The target is an SCP domain-containing protein from Sporocytophaga, and the sequence used here may represent a single domain of it. The binder is a helical miniprotein of 68 residues.

Target sequence: MAMANTAKDIGYLSQVEKDVFLSLNLARLYPAKFADLEVEHYTPPAKYGDYLKNSPYVKSLLKELRKMEPLSPVFADEEMYKEALCLVKEQAKSGKMGHERKRCQLTYKGECCSYGMDTGRDIVMQLLIDEKIKSLGHRKICLGNLTKLGTAIGSHPKTGTCAVLDFH

Starting binder sequence: MTEEELRRKEELLREARAELLAMAQEGPSSDEEEEEYFHLKIAVHLLEAEIAAARRANGFSGDDLRRR

Modelled complex:
């Protein structure tokens, strides 16, 4: 628990941004326990209805988490935060989605974007489940070898909320 | 939601629907395009729900109901 809450005291992060670190690190440090306690009975926000009902992506996440070795936690990185925040601010104005930037610097090695989720837990669950994304690109980055993370969250005119996670 | 905010949301819905139609016609050809397509479908759904809720809140006055 204490090892998972790596961003607890980081002054430039909001509480929801800190909670992304906590939730992601629970999955990385304690994958089988995270599968049993968080994924198995996860209920998405009501606005998403039954979109995860009988999901093969939820099932594959459970299987992966129960078999994997613990990973190192991720730690806050201010440069990655600034790059993530830049994209969040751009998309807050434009309403676009994706990874393209007009004016922001790009030094991250992996990027995940979450839309429509308002808590750190729901953001991490969206990225780990990766529903309907055949490549599982977000899951692979989140459970990968990159341990420096910047997380920025802001409003989004089309989805309500955008969260950008830049890994290095 | 104000009338100005509602008009802006309606514009965003039109943009999202046009993008979704264009991507459906071409088919996403990369993981990045599949990701954008999925999130664009979610955005359309959320905008539709938000607009419908705003219209219910704004439109169900006693006078409006009687004009049916």
């Amino acid at each position: 628990m204490a090892m998972a809450n790596t961003a607890k005291d980081i002054g430039y992060l909001s509480q929801v941004e800190k909670d992304v670190f906590l939730s992601l690190n629970l999955a990385r440090l304690y994958p089988a326990k995270f599968a049993d306690l968080e994924v198995e009975h996860y209920t998405p926000p009501a606005k998403y209805g039954d979109y995860l009902k009988n999901s093969p992506y939820v099932k594959s996440l459970l299987k992966e988490l129960r078999k994997m070795e613990p990973l190192s936690p991720v730690f806050a990185d201010e440069e990655m935060y600034k790059e993530a925040l830049c994209l969040v601010k751009e998309q807050a104005k434009s309403g676009k989605m994706g990874h393209e930037r007009k004016r922001c610097q790009l030094t991250y090695k992996g990027e995940c974007c979450s839309y429509g989720m308002d808590t750190g837990r729901d953001i991490v669950m969206q990225l780990l489940i990766d529903e309907k994304i055949k490549s599982l690109g977000h899951r692979k980055i989140c459970l990968g070898n990159l341990t420096k993370l910047g997380t920025a969250i802001g409003s989004h005119p089309k989805t309500g909320t955008c969260a950008v996670l830049d890994f290095h | 939601m104000t009338e100005e905010e509602l008009r802006r949301k309606e514009e965003l819905l039109r943009e999202a629907r046009a993008e979704l139609l264009a991507m459906a016609q071409e088919g996403p050809s990369s993981d990045e395009e599949e990701e954008e397509y999925f999130h664009l479908k979610i955005a359309v759904h959320l905008l539709e729900a938000e607009i419908a809720a705003a219209r219910r809140a704004n439109g169900f006055s006693g006078d409006d109901l009687r004009r049916r």

The site on the target consists largely of loops, including the stretches around Met97 and His99, from Glu131 to Ser135, and at Pro157 and Lys158. Helices contribute Lys47, Tyr48 and His138, and strands contribute Tyr115 and Thr159. In the starting design, the binder's first helix lies against target Pro157 and Lys158, while its second helix runs across the site from Ser135 to Lys47.

All structures and effects on binding described here are computational predictions, not measurements. Each variant is made from, and compared with, the best design up to that point, called the parent sequence.

## Variant 1: R8K and E15L

Binding to the target under R8K and E15L is predicted to be impaired. Both positions lie in the first helix, where binder Arg8 only grazes target Lys93 and binder Glu15 only grazes target Lys158. The variant cannot be placed on the target with confidence, so there are no new contacts to compare. Losing a negative charge near Lys158 could matter, but such marginal contacts do not explain the result. Neither change is kept.

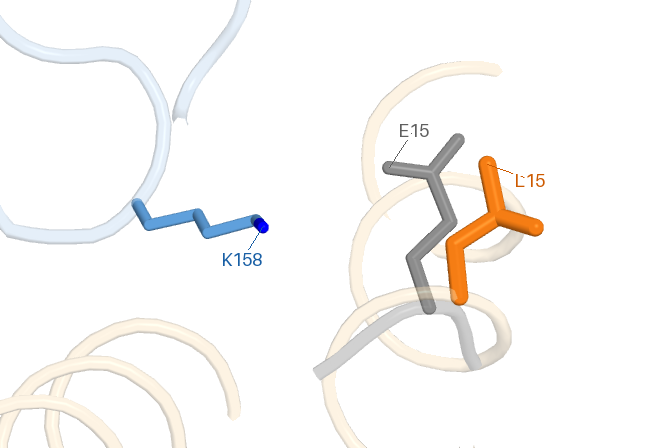
Close-up of E15L near target Lys158, with the variant laid onto the earlier design's pose, the old side chain in gray, the new one in orange and the target in blue. Each close-up shows one of several predicted models, with close polar atoms joined by dashes; the text counts only contacts that most of the models share.

## Variant 2: L12F and A16D

Relative to the parent sequence, the variant carrying L12F and A16D is computed to be far better. In the first helix, binder Leu12 rests against target Pro157 and Lys158, and the larger Phe12 extends this contact to Gly95. A flat aromatic ring plausibly suits a surface formed by proline, glycine and the aliphatic part of lysine. Binder Asp16 keeps the contact that Ala16 makes with Lys158 and adds a salt bridge to it.

Elsewhere, binder Arg8 and Glu34 gain hydrogen bonds to the backbone of target Lys93 and Lys134, respectively. Binder Glu19 gives up its own salt bridge to Lys158, and binder Phe38 and Leu40 lose touch with target Lys132 and Met97. This comparison cannot divide the credit between the changes, and both are carried forward.

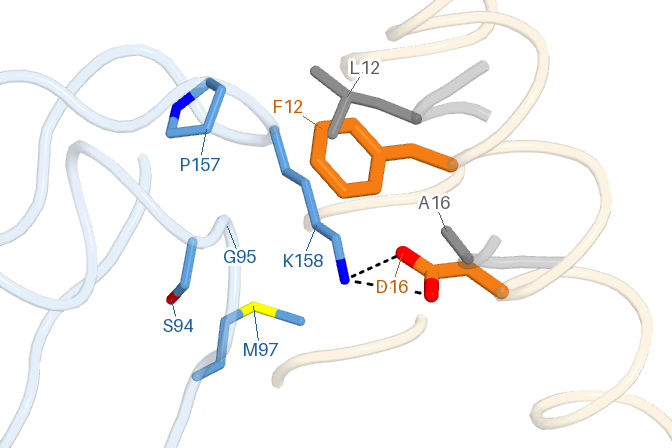
Close-up of L12F and A16D with target Ser94, Gly95, Met97, Pro157 and Lys158.

## Variant 3: F38M

F38M is likely an improvement. In the parent sequence, Phe38 of the binder's second helix touches only target Ile133, whereas Met38 lies against both Ile133 and Lys132. The flexible, unbranched methionine probably follows this loop more closely than a rigid ring can, while remaining nonpolar. The change joins the parent sequence.

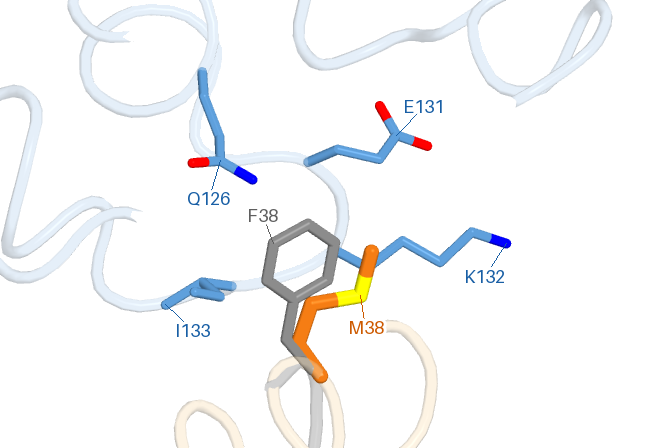
Close-up of F38M with target Gln126, Glu131, Lys132 and Ile133.

## Variant 4: D16E and A43S

Predicted binding under D16E and A43S is severely impaired, and the binder adopts a different pose. Binder Asp16 forms a salt bridge with target Lys158, but Glu16 merely brushes Lys158 and Met97 despite having the same charge. In the second helix, binder Ala43 sits against both of those target residues, while Ser43 retains only Met97. The longer acid may be poorly positioned, or the hydroxyl may be unwelcome in a snug nonpolar contact. The two effects cannot be separated, and both changes are discarded.

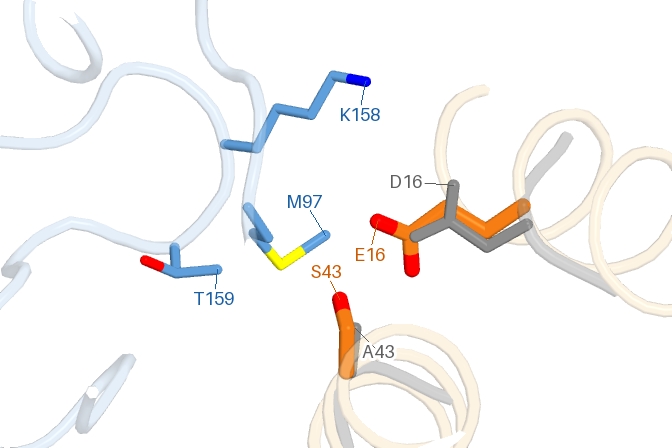
Close-up of A43S and D16E with target Met97, Lys158 and Thr159, with the old binder laid onto the new pose.

## Variant 5: E35Q and H39S

With E35Q and H39S, the modelled outcome is worse than for the parent sequence. Glu35, in the binder's second helix, hydrogen bonds to target His99 and His138. Gln35 keeps the bond to His99 but loses the one to His138, possibly because an amide is less able than a carboxylate to accept bonds from both histidines. Binder Ser39 touches target Met97 and Tyr115, as His39 does, and binder Asp31 gains a hydrogen bond to target Ser135. The lost histidine bond is a plausible cause, though the smaller residue at position 39 may also contribute. The parent sequence is retained.

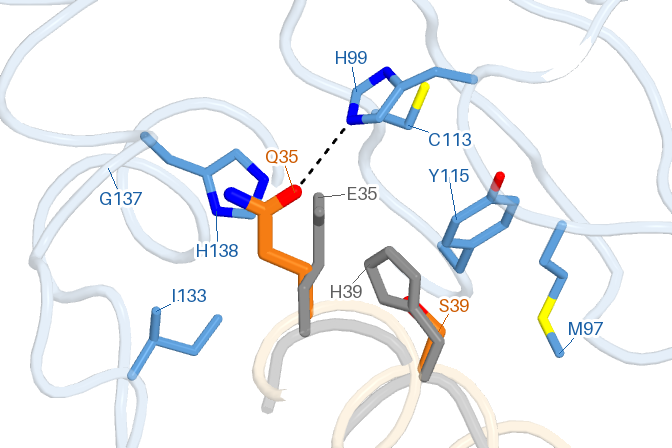
Close-up of E35Q and H39S with target Met97, His99, Tyr115, Ile133 and His138.

## Variant 6: D31P and H39N

The combination of D31P and H39N is likely a gain. Neither position changes partners: binder residue 31 still rests on target Ser135, and residue 39 on target Met97 and Tyr115. Nearby, binder Glu34 acquires a hydrogen bond to the backbone of Ser135. Position 31 lies at the beginning of the second helix, where proline is often well tolerated and may steady the backbone. Asparagine offers a compact polar alternative to the histidine ring. Either could account for the result, and both enter the parent sequence.

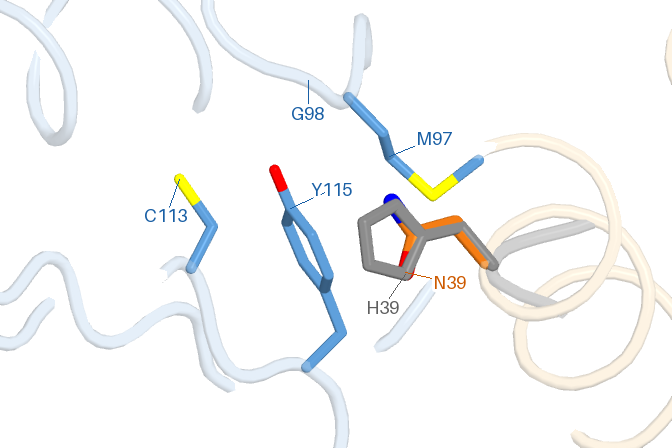
Close-up of H39N with target Met97, Gly98, Cys113 and Tyr115.

## Variant 7: N39L

Binding under N39L is expected to be strongly impaired. Binder Leu39 touches the same target residues as Asn39, Met97 and Tyr115, but the surrounding interface shifts. Binder Glu34 loses its bond to the Ser135 backbone, and binder Glu35 and Asp16 no longer lie snugly against target His99 and Lys158. New contacts from binder Arg8 to target Pro157 and from binder Ile42 to target Tyr48 do not compensate. Although its neighbours on the target look hydrophobic, this position appears to suit a small amide better than a branched hydrocarbon. Asn39 stays.

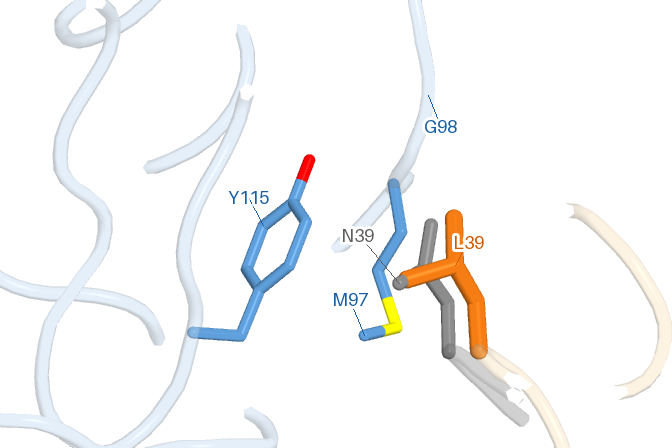
Close-up of N39L with target Met97, Gly98 and Tyr115.

## Variant 8: N39M

Compared with the parent sequence, N39M is predicted to be worse. Binder Met39 keeps the contacts of Asn39 with target Met97 and Tyr115 and also reaches Gly98, yet the bond from binder Glu34 to the Ser135 backbone again disappears. The penalty is smaller than with leucine, perhaps because methionine adapts its shape more easily. Both results suggest that added nonpolar bulk here disturbs the seating of the second helix. The change is not adopted.

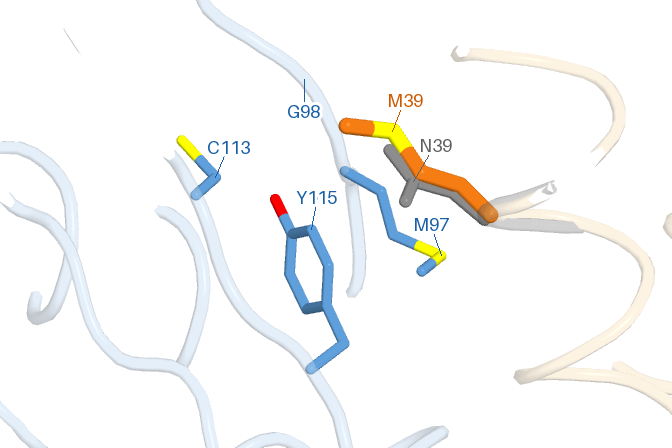
Close-up of N39M with target Met97, Gly98, Cys113 and Tyr115.

## Variant 9: E15D and G62P

The pairing of E15D and G62P is likely a wash. Binder position 15, in the first helix, and position 62, in the third, make no consistent contact with the target before or after the changes. Shortening the acid and restricting the backbone therefore appear to be tolerated at these positions outside the interface. The parent sequence remains as it is.

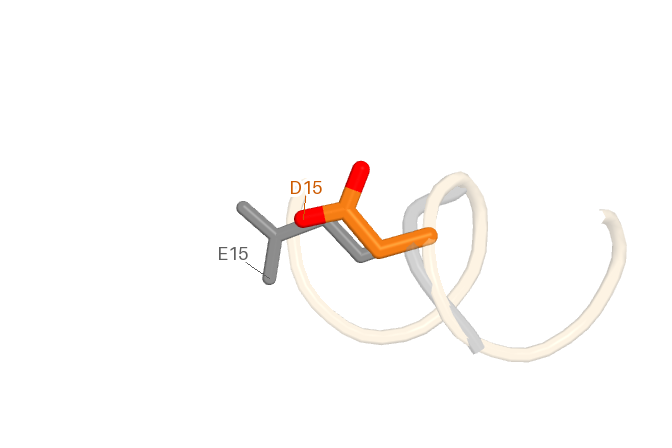
Close-up of E15D, with no target residue close enough to be drawn.

## Variant 10: H45F and L46P

Modelled binding under H45F and L46P is greatly impaired. In the second helix, binder His45 hydrogen bonds to the backbone of target Lys47 and leans on Tyr48. Phe45 keeps the Tyr48 contact but has no polar side-chain atom with which to make the bond. Binder Leu46 spans target Lys47, Tyr48 and Thr159, whereas Pro46 reaches only Thr159. Binder Ile42 gains a contact with Tyr48, but the net effect seems to be a looser hold on this end of the site. Proline in the body of a helix may also distort it. Both changes are dropped.

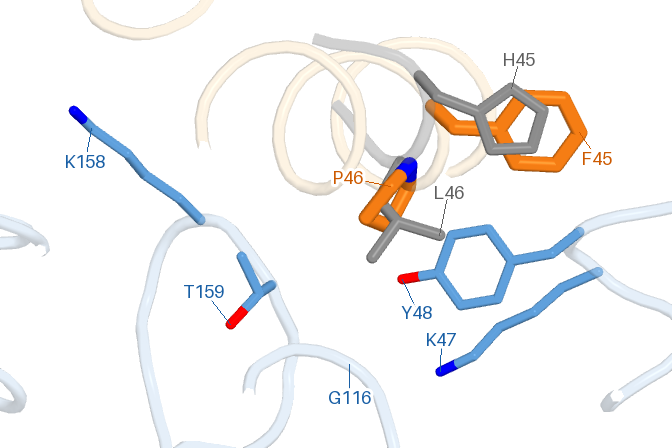
Close-up of L46P and H45F with target Lys47, Tyr48, Lys158 and Thr159.

## Variant 11: E35A and A43D

The variant with E35A and A43D is computed to be far worse than the parent sequence, and it settles into another pose. Binder Ala35 cannot reproduce the hydrogen bonds from Glu35 to target His99 and His138. Binder Asp43 introduces a charge where Ala43 fits against target Met97 and Lys158, and it forms no lasting pair with that lysine. Neither new residue holds a stable contact with the target, so either change could be responsible. Neither is carried forward.

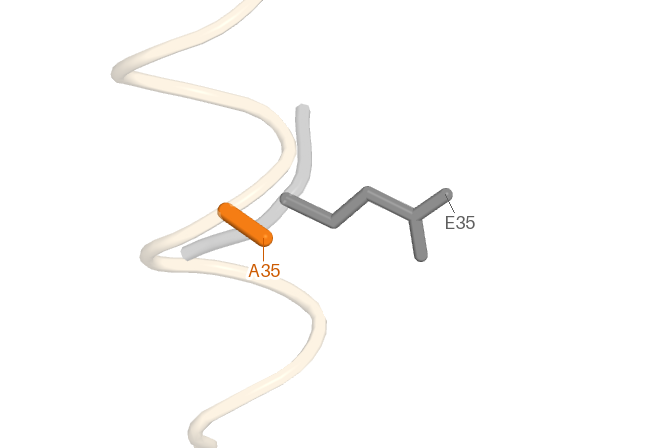
Close-up of E35A, with the old binder laid onto the new pose and no target residue close enough to be drawn.

## Variant 12: K9L and E35K

Introducing K9L and E35K is likely a major setback. In the parent sequence, binder Lys9 hydrogen bonds to the backbone of target Pro157, which a leucine side chain cannot do. Lys35 replaces the acceptor facing target His99 and His138 with a positively charged donor. No reliable placement emerges for this variant, so these explanations rest on the parent's contacts alone. Lys9 and Glu35 are retained.

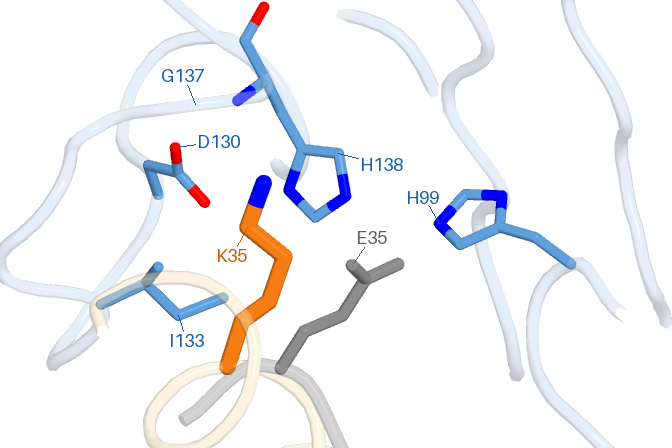
Close-up of E35K with target His99, Asp130, Ile133 and His138, with the variant laid onto the earlier design's pose.

## Variant 13: N39T and L46I

Binding under N39T and L46I is predicted to weaken. Binder Thr39 preserves the contacts of Asn39 with target Met97 and Tyr115. Binder Ile46 still meets target Tyr48 and Thr159 but loses the contact that Leu46 makes with Lys47. Both new residues branch close to the backbone, which can be awkward in a helix and alters their reach. The cost cannot be assigned to one of them, and the parent sequence is unchanged.

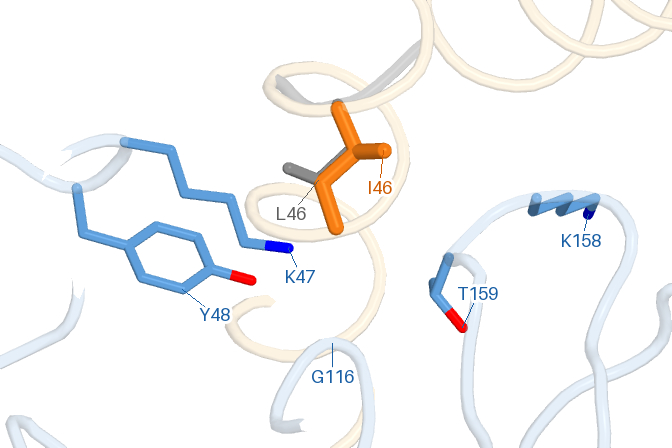
Close-up of L46I with target Lys47, Tyr48, Lys158 and Thr159.

## Variant 14: A49Q and R67D

Against the parent sequence, A49Q with R67D is predicted to be about equivalent. Ala49, in the binder's second helix, has no regular partner on the target, while Gln49 reaches the backbone of target Lys47 with a hydrogen bond. Binder position 67, in the terminal loop, stays clear of the interface with either charge. The added bond brings no evident benefit, perhaps because at the edge of the site it only replaces a bond to water. Neither change is taken up.

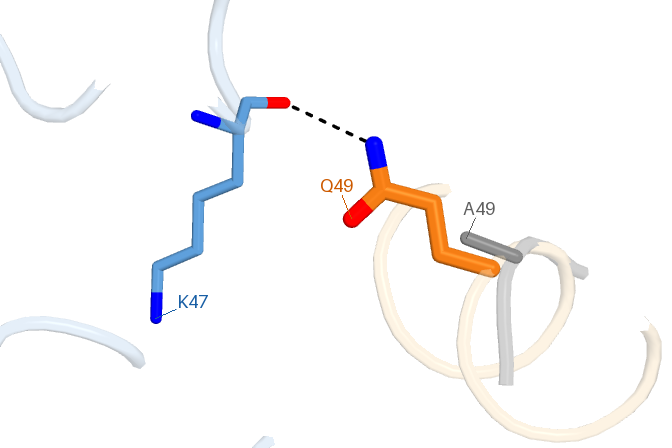
Close-up of A49Q with target Lys47.

## Variant 15: D16Q and L46Y

D16Q together with L46Y is likely a severe setback. The pose changes, and neither new residue maintains contact with the target. Binder Gln16 lacks the charge with which Asp16 pairs with target Lys158. Binder Tyr46 may be too large for the space that Leu46 occupies among target Lys47, Tyr48 and Thr159. Their separate contributions are unknown, and both are set aside.

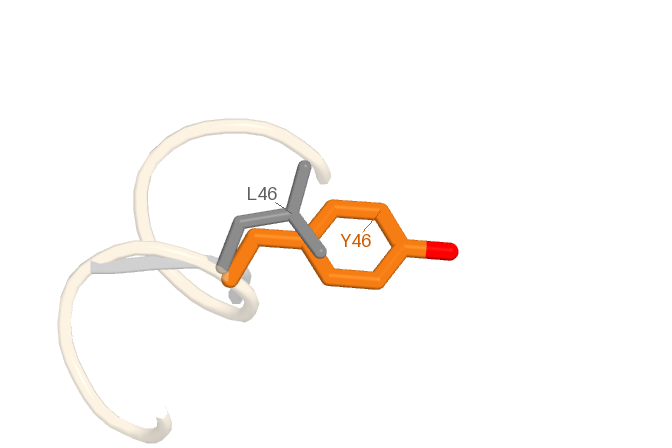
Close-up of L46Y, with the old binder laid onto the new pose and no target residue close enough to be drawn.

## Variant 16: F12L

Predicted binding under F12L is impaired. The change restores the starting residue at this position in the first helix. Binder Phe12 covers target Gly95, Pro157 and Lys158, whereas Leu12 touches only Lys158, and the distant bond from binder Glu34 to the Ser135 backbone is also lost. Because the change is made alone, it indicates that phenylalanine contributes in its own right, probably by covering more of these loops. Phe12 is kept.

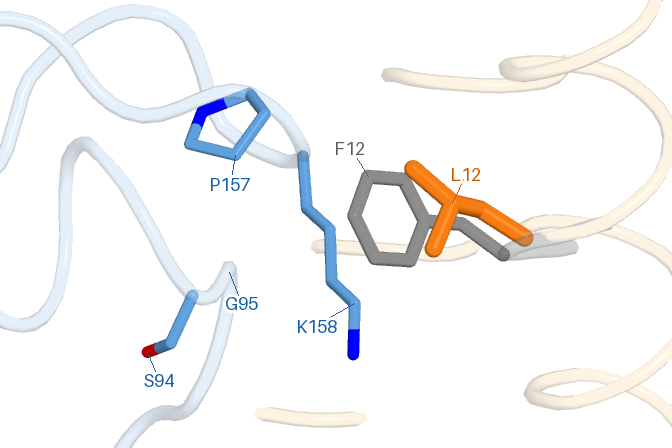
Close-up of F12L with target Ser94, Gly95, Pro157 and Lys158.

## Final design and preferences of the site

The best design overall is variant 6, which carries L12F, A16D, D31P, F38M and H39N. It is predicted to be far better than the starting design, and its interface is modelled with confidence.

Final binder sequence: MTEEELRRKEEFLREDRAELLAMAQEGPSSPEEEEEYMNLKIAVHLLEAEIAAARRANGFSGDDLRRR

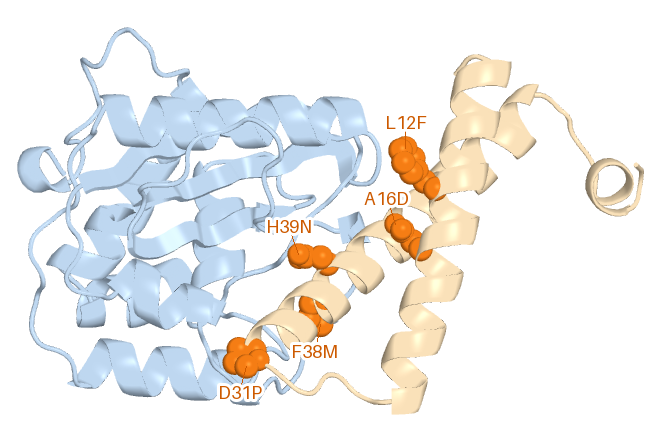
The whole final complex, with the target in pale blue, the binder in pale orange and the side chains that differ from the start as orange spheres.

On the binder's first helix, the predictions favor an aromatic ring at position 12 over target Gly95 and Pro157, and a short acid at position 16 paired with target Lys158. Binder Lys9 adds a bond to the Pro157 backbone.

On the second helix, they favor glutamate at position 35 for target His99 and His138, flexible methionine at position 38 for target Lys132 and Ile133, and compact, polar asparagine at position 39 beside target Met97 and Tyr115. Binder Pro31 and Glu34 hold the loop at target Lys134 and Ser135. Further along, small Ala43 fits against target Met97 and Lys158, with binder Leu47 also resting on that lysine, while binder His45 and Leu46 provide a hydrogen bond and nonpolar cover at target Lys47 and Tyr48.

The clearest things to avoid, each modelled as a single change, are leucine or methionine at position 39 and leucine at position 12. The predictions also disfavor replacing Asp16, Glu35, Ala43 or Leu46, although every such replacement comes paired with another change. An extra contact alone, as with Met39 or Gln49, does not ensure better predicted binding.